User: The target is a Vibrio superfamily II DNA and RNA helicase, possibly just one domain: MFHLHTTNRLAVTHHHWAHQSESIKRLAGLSDQKQWILFTAECPRPSLDIFSSYNVNCGNMIHLKPSKTLCERAIVEKAIKSRNASAIVASNKISTFDQKVLSDLAAEYGCQVIFIEKGHMHYH
The starting nanobody is: QVQLQESGGGLVQPGGSLRLSCAASGFTFSDHYMSWVRQAPGEGREWVSGISSRGDTTDYADSVKGRFTIARDNVKNTLYLLMDSLKSDDTAVYYCAKGPPNLDGLVFEILGSWGQGTQVTVSS
Where do they meet?

Advisor: Mainly along the nanobody's CDR3 loop. With each chain numbered sequentially, binder Val107, Glu109 and Leu111 form backbone hydrogen bonds with target Lys65, His63 and Met61, like paired strands. Binder Pro100, Phe108 and Ile110 gather around target Ile62. All structures and binding effects here are computed rather than measured, and may be mistaken.

User: What does the first trial, Asn102Gly + Phe108Tyr + Ile110Val, do?

Advisor: It gives a better predicted binder, which becomes the working design. Tyr108 keeps an aromatic ring against target Ile62 and Leu64, and the smaller Val110 still meets Ile62. Gly102, like the asparagine, only grazes the target. Such similar contacts leave the gain unexplained.

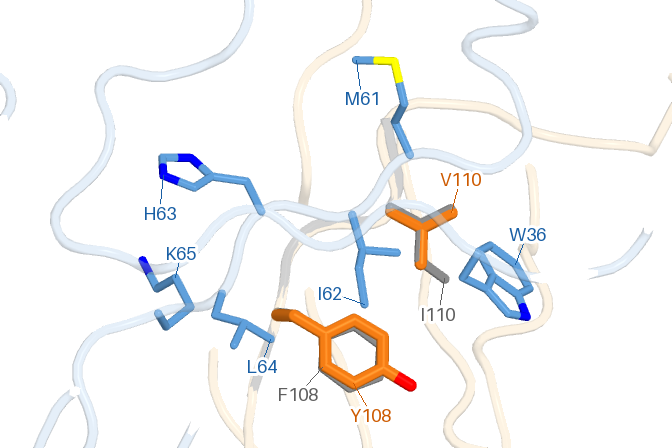
Phe108Tyr and Ile110Val, with old side chains gray and new ones orange, beside target residues including Ile62 and Leu64 in blue. In every panel, a dashed line is a polar contact in that particular model; the text follows the consensus of the predictions, so the two can differ.

User: And Val107Trp + Leu111Gly?

Advisor: Predicted binding is far weaker, with no reliable pose. In the working design, Val107 rests on target Lys65, and Leu111 nestles among target Pro46, Leu48 and Met61. Glycine removes that hydrophobic side chain, a plausible cause, though the bulky tryptophan may contribute.

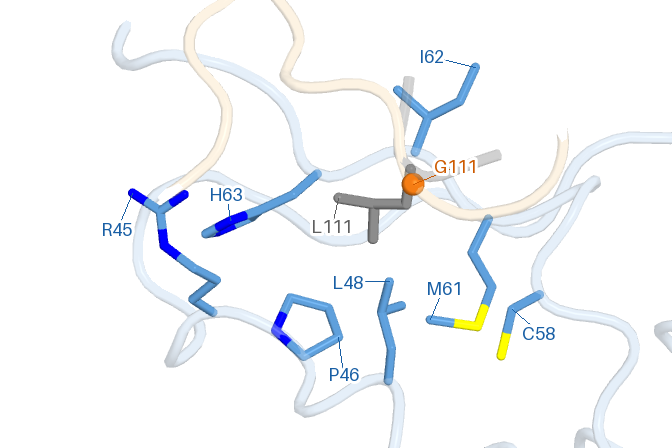
Leu111Gly beside target Pro46, Leu48 and Met61.

User: What about Pro100Leu + Pro101Tyr + Leu111Gln?

Advisor: This is a much poorer predicted binder, and its placement is uncertain. The original prolines lie against target Trp36, Ile62 and Asn84. Replacing them may loosen CDR3, while glutamine brings a polar amide to the largely nonpolar patch that Leu111 occupies.

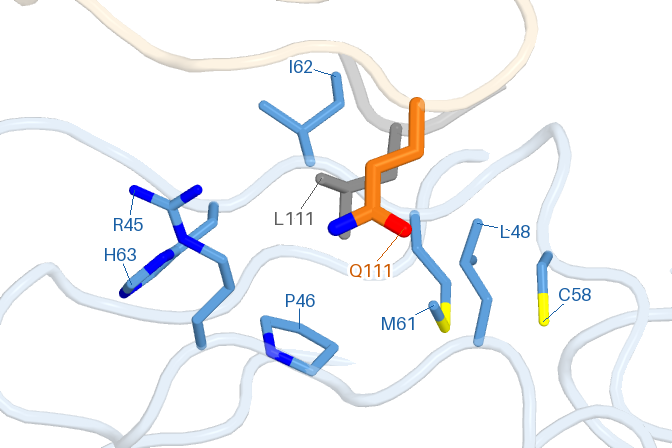
Leu111Gln near target Pro46, Leu48 and Met61.

User: How does Asp59Thr + Glu109Ser + Gly112Ser fare?

Advisor: The modelled interaction gets far weaker, and no dependable complex emerges. Binder Asp59, in CDR2, and Gly112 only skim the target, whereas Glu109 forms a salt bridge with target Arg45. Losing that charge pair is the likeliest explanation, although it is not isolated.

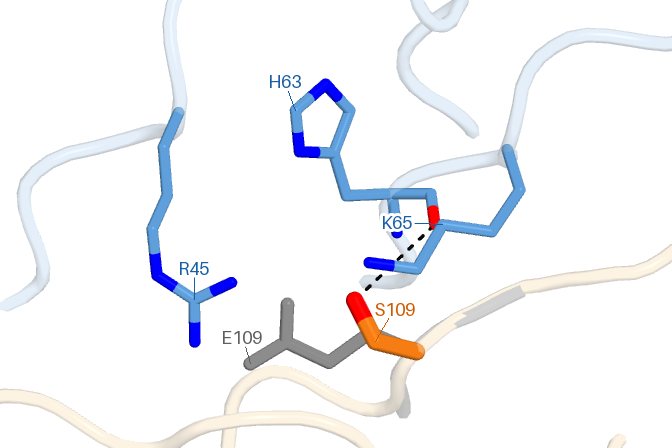
Glu109Ser with target Arg45, His63 and Lys65.

User: What happens with Pro100Gly alone?

Advisor: It is predicted to bind more weakly. Proline sits against target Trp36 and Ile62, while glycine hardly reaches Trp36 and loses Ile62. Binder Pro101 also trades its contacts with target Asn84 for Trp36, and framework Trp47 leaves target Lys65. The proline ring probably supplies both packing and loop shape.

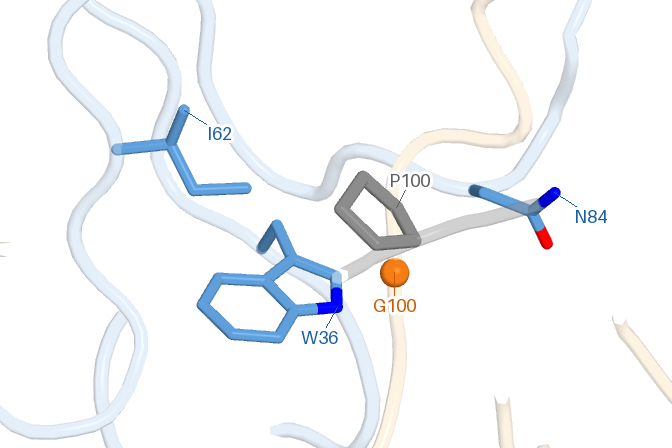
Pro100Gly beside target Trp36, Ile62 and Asn84.

User: And Ser52Asn + Val107Phe?

Advisor: Predicted binding is much stronger, and both substitutions join the working design. Phe107 keeps valine's backbone bond and packing with target Lys65, and its ring may cover the lysine's hydrocarbon stem more fully. Position 52, in CDR2, has no stable target contact before or after, but an indirect contribution remains possible.

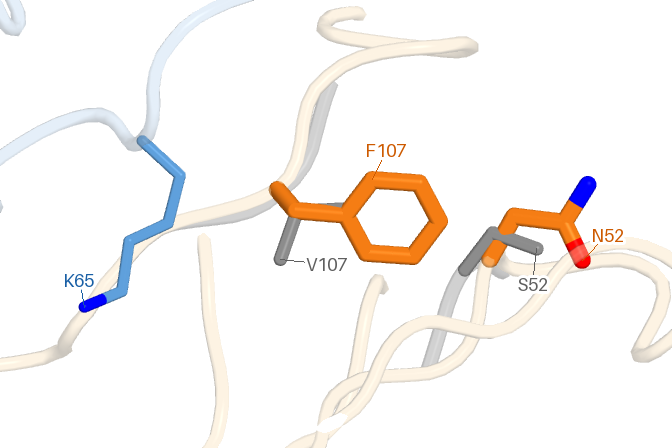
Val107Phe and Ser52Asn, shown with target Lys65.

User: What does Ser53Pro + Tyr108Phe do?

Advisor: It is predicted to diminish binding greatly. Either ring at 108 lies on target Ile62 and Leu64, and position 53 stays off the interface, so the contacts offer no explanation. Proline might distort CDR2, or the tyrosine hydroxyl might matter.

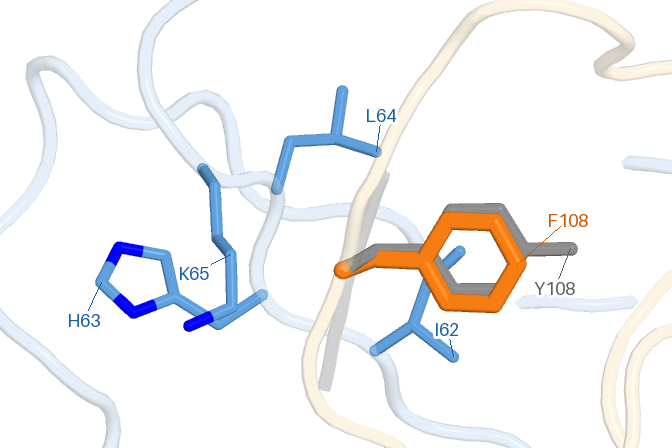
Tyr108Phe beside target Ile62 and Leu64.

User: How about Asp104Glu + Phe107Asp?

Advisor: The result is a far poorer predicted binder with no trustworthy pose. Asp104 has a backbone hydrogen bond with target Lys78, and glutamate preserves its charge. Phe107Asp is more drastic: although aspartate could attract target Lys65, it gives up the nonpolar surface resting there. Either substitution could be responsible.

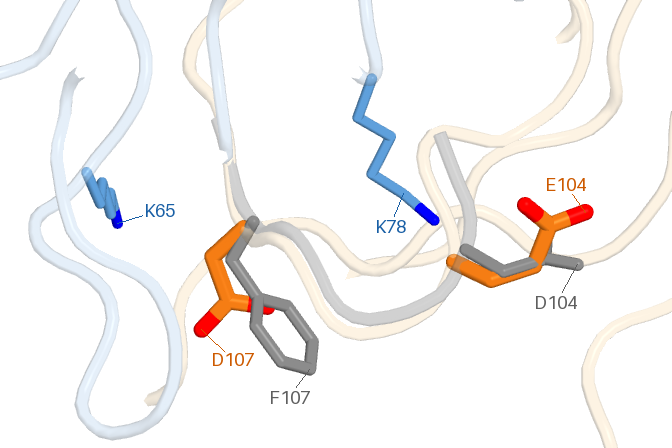
Phe107Asp and Asp104Glu with target Lys65 and Lys78.

User: What comes of Gly102Asn + Val110Ile?

Advisor: Restoring these starting residues makes predicted binding much weaker. Position 102 still brushes target Ser82 and Asn84, and 110 still meets target Ile62, so the contacts do not show why. Glycine may permit a favorable turn, or valine may fit more comfortably.

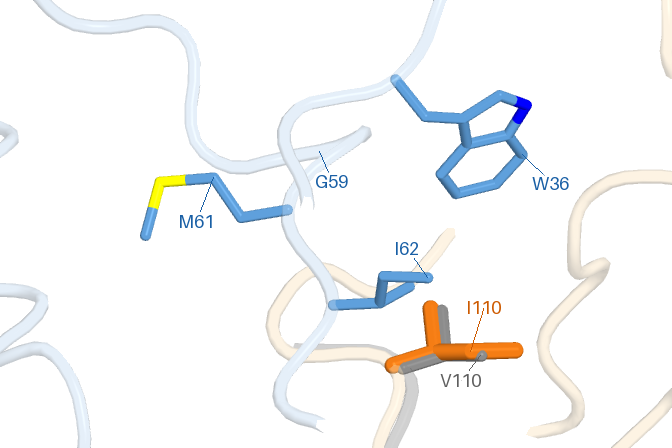
Val110Ile near target Trp36, Met61 and Ile62.

User: And Thr57Glu?

Advisor: It is predicted to boost binding and is carried into the working design. Neither residue at this CDR2 position makes a lasting target contact. Longer-range attraction to the target's positive charges is conceivable, but that is only a guess.

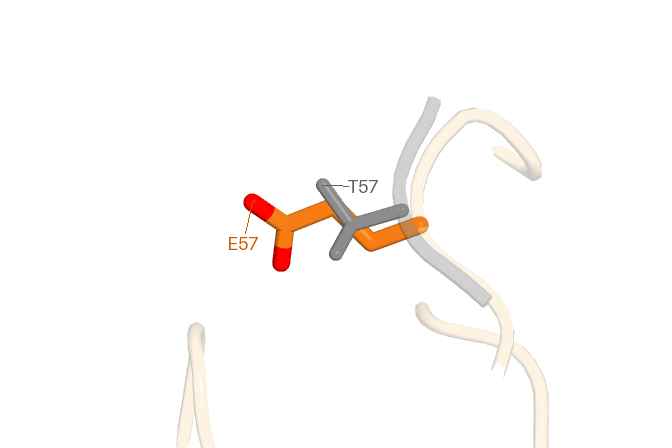
Thr57Glu, with no target residue near enough to draw.

User: What about Tyr108Phe + Glu109Asp + Val110Pro?

Advisor: The modelled interaction gets much weaker. Asp109 keeps the backbone bond to target His63 but loses the salt bridge to target Arg45, probably because it is shorter. The binder's own Arg45 also comes near that target arginine, bringing like charges together. Pro110 retains little contact with target Ile62, while Phe108 packs as before. Several effects may add up.

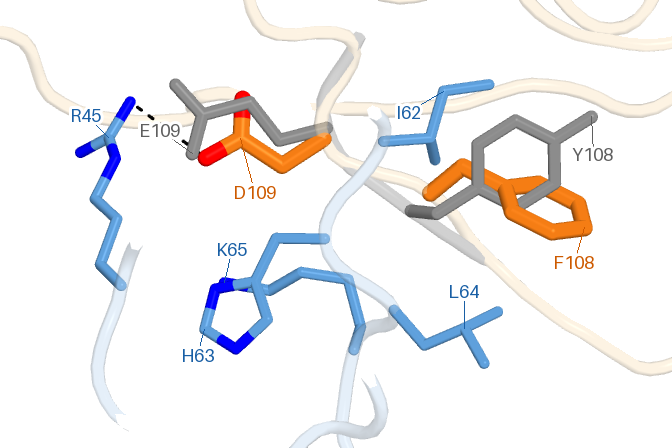
Glu109Asp and Tyr108Phe with target Arg45, Ile62, His63 and Leu64.

User: How does Pro100Leu + Asp104Met do?

Advisor: It is predicted to bind far more weakly. Leu100 still covers target Trp36 and Ile62, but Met104 loses the backbone hydrogen bond to target Lys78, and binder Pro101 loses its bond to target Asn84. Keeping hydrophobic contact seems insufficient when the loop's hydrogen bonds are disturbed.

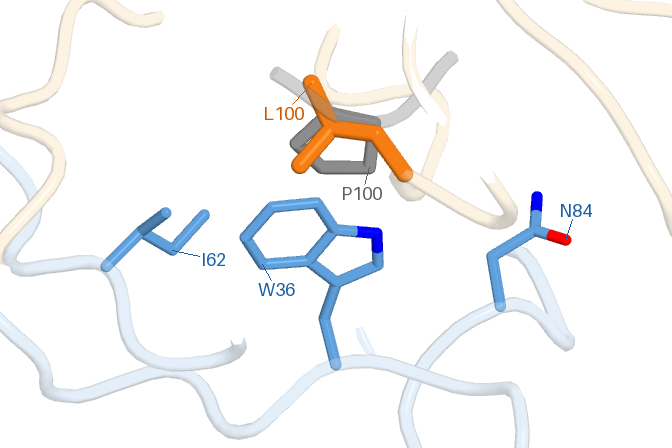
Pro100Leu beside target Trp36, Ile62 and Asn84.

User: And Gly99Ile?

Advisor: Predicted binding is far weaker. Isoleucine, like glycine, scarcely contacts target Trp36, but the pose shifts. Binder Lys98 gains contacts with target Trp36 and Asn60, while framework Trp47 comes off target Lys65. A branched side chain here probably disrupts a loop shape that glycine allows.

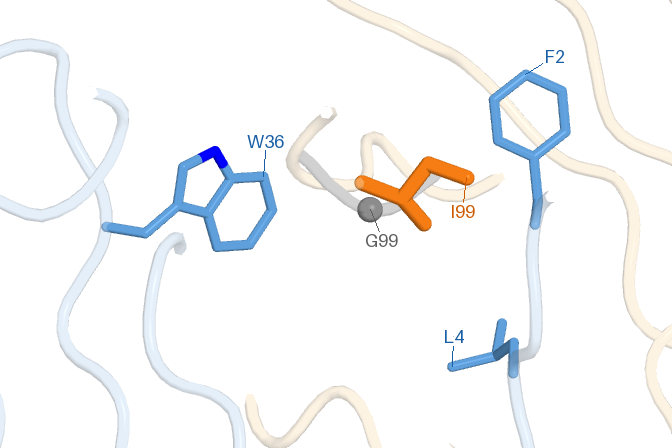
Gly99Ile near target Phe2, Leu4 and Trp36.

User: How does Tyr108Ala + Val110Arg turn out?

Advisor: It yields a much poorer predicted binder that cannot be placed reliably. In the working design, both residues cover target Ile62, and Tyr108 also meets target Leu64. Alanine removes the ring, and arginine brings a long, charged side chain to a nonpolar surface. Either could undo the packing.

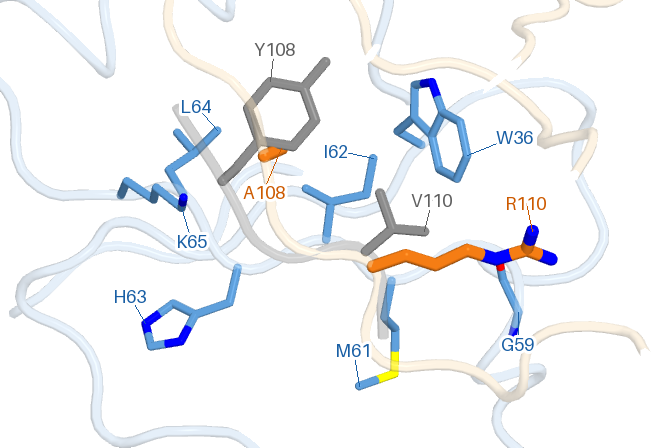
Val110Arg and Tyr108Ala near target Trp36, Ile62 and Leu64.

User: What does Lys98Tyr do?

Advisor: Predicted binding is essentially unchanged, so the working design keeps lysine. At the base of CDR3, tyrosine packs against target Trp36, which lysine only grazes, but binder Pro101 loses its packing with target Asn84. The gain and loss may cancel.

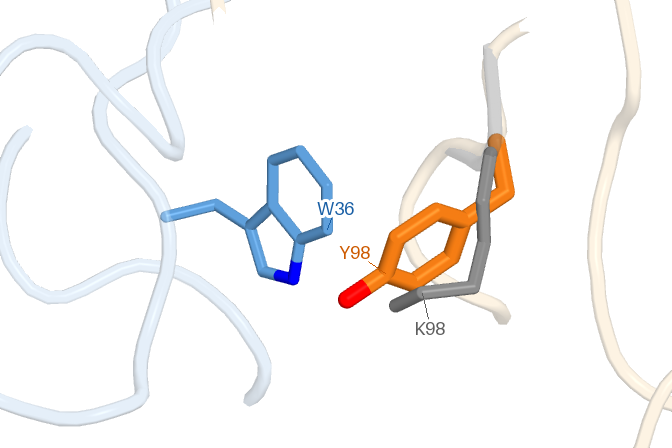
Lys98Tyr beside target Trp36.

User: Which design is best overall?

Advisor: The one carrying Ser52Asn + Thr57Glu + Asn102Gly + Val107Phe + Phe108Tyr + Ile110Val. It is predicted to bind far more tightly than the starting nanobody, with a confidently modelled interface. Its sequence is: QVQLQESGGGLVQPGGSLRLSCAASGFTFSDHYMSWVRQAPGEGREWVSGINSRGDETDYADSVKGRFTIARDNVKNTLYLLMDSLKSDDTAVYYCAKGPPGLDGLFYEVLGSWGQGTQVTVSS

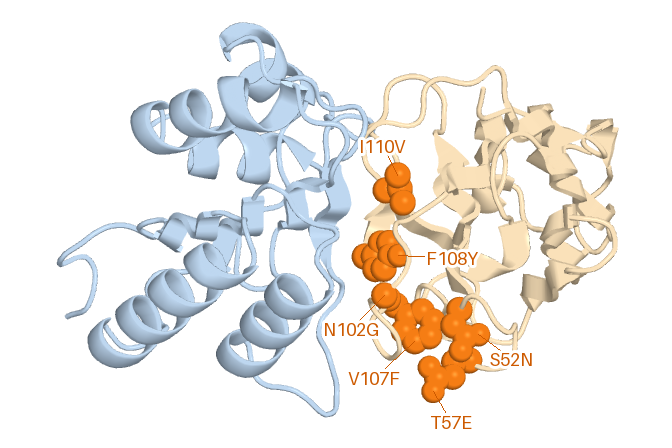
The final complex, with the target pale blue, the binder pale orange and side chains that differ from the start as orange spheres.

User: What does this target want from a binder?

Advisor: The predictions favor a CDR3 whose backbone pairs with target Met61, His63 and Lys65, backed by hydrophobic side chains: Phe107 on target Lys65, Tyr108 on Ile62 and Leu64, compact Val110 on Ile62, and Leu111 against Pro46 and Met61. At binder position 109, they favor glutamate, long enough to reach target Arg45.

Earlier in the loop, they favor glycines at 99 and 102, Pro100 against target Trp36 and Ile62, and backbone bonds from Pro101 and Asp104 to target Asn84 and Lys78. Glu57 in CDR2 helps without an evident contact. They disfavor branched bulk at 99, glycine at 100, a shorter side chain at 109, and stripping or charging the hydrophobic positions, though many of these preferences rest on substitutions made in combination.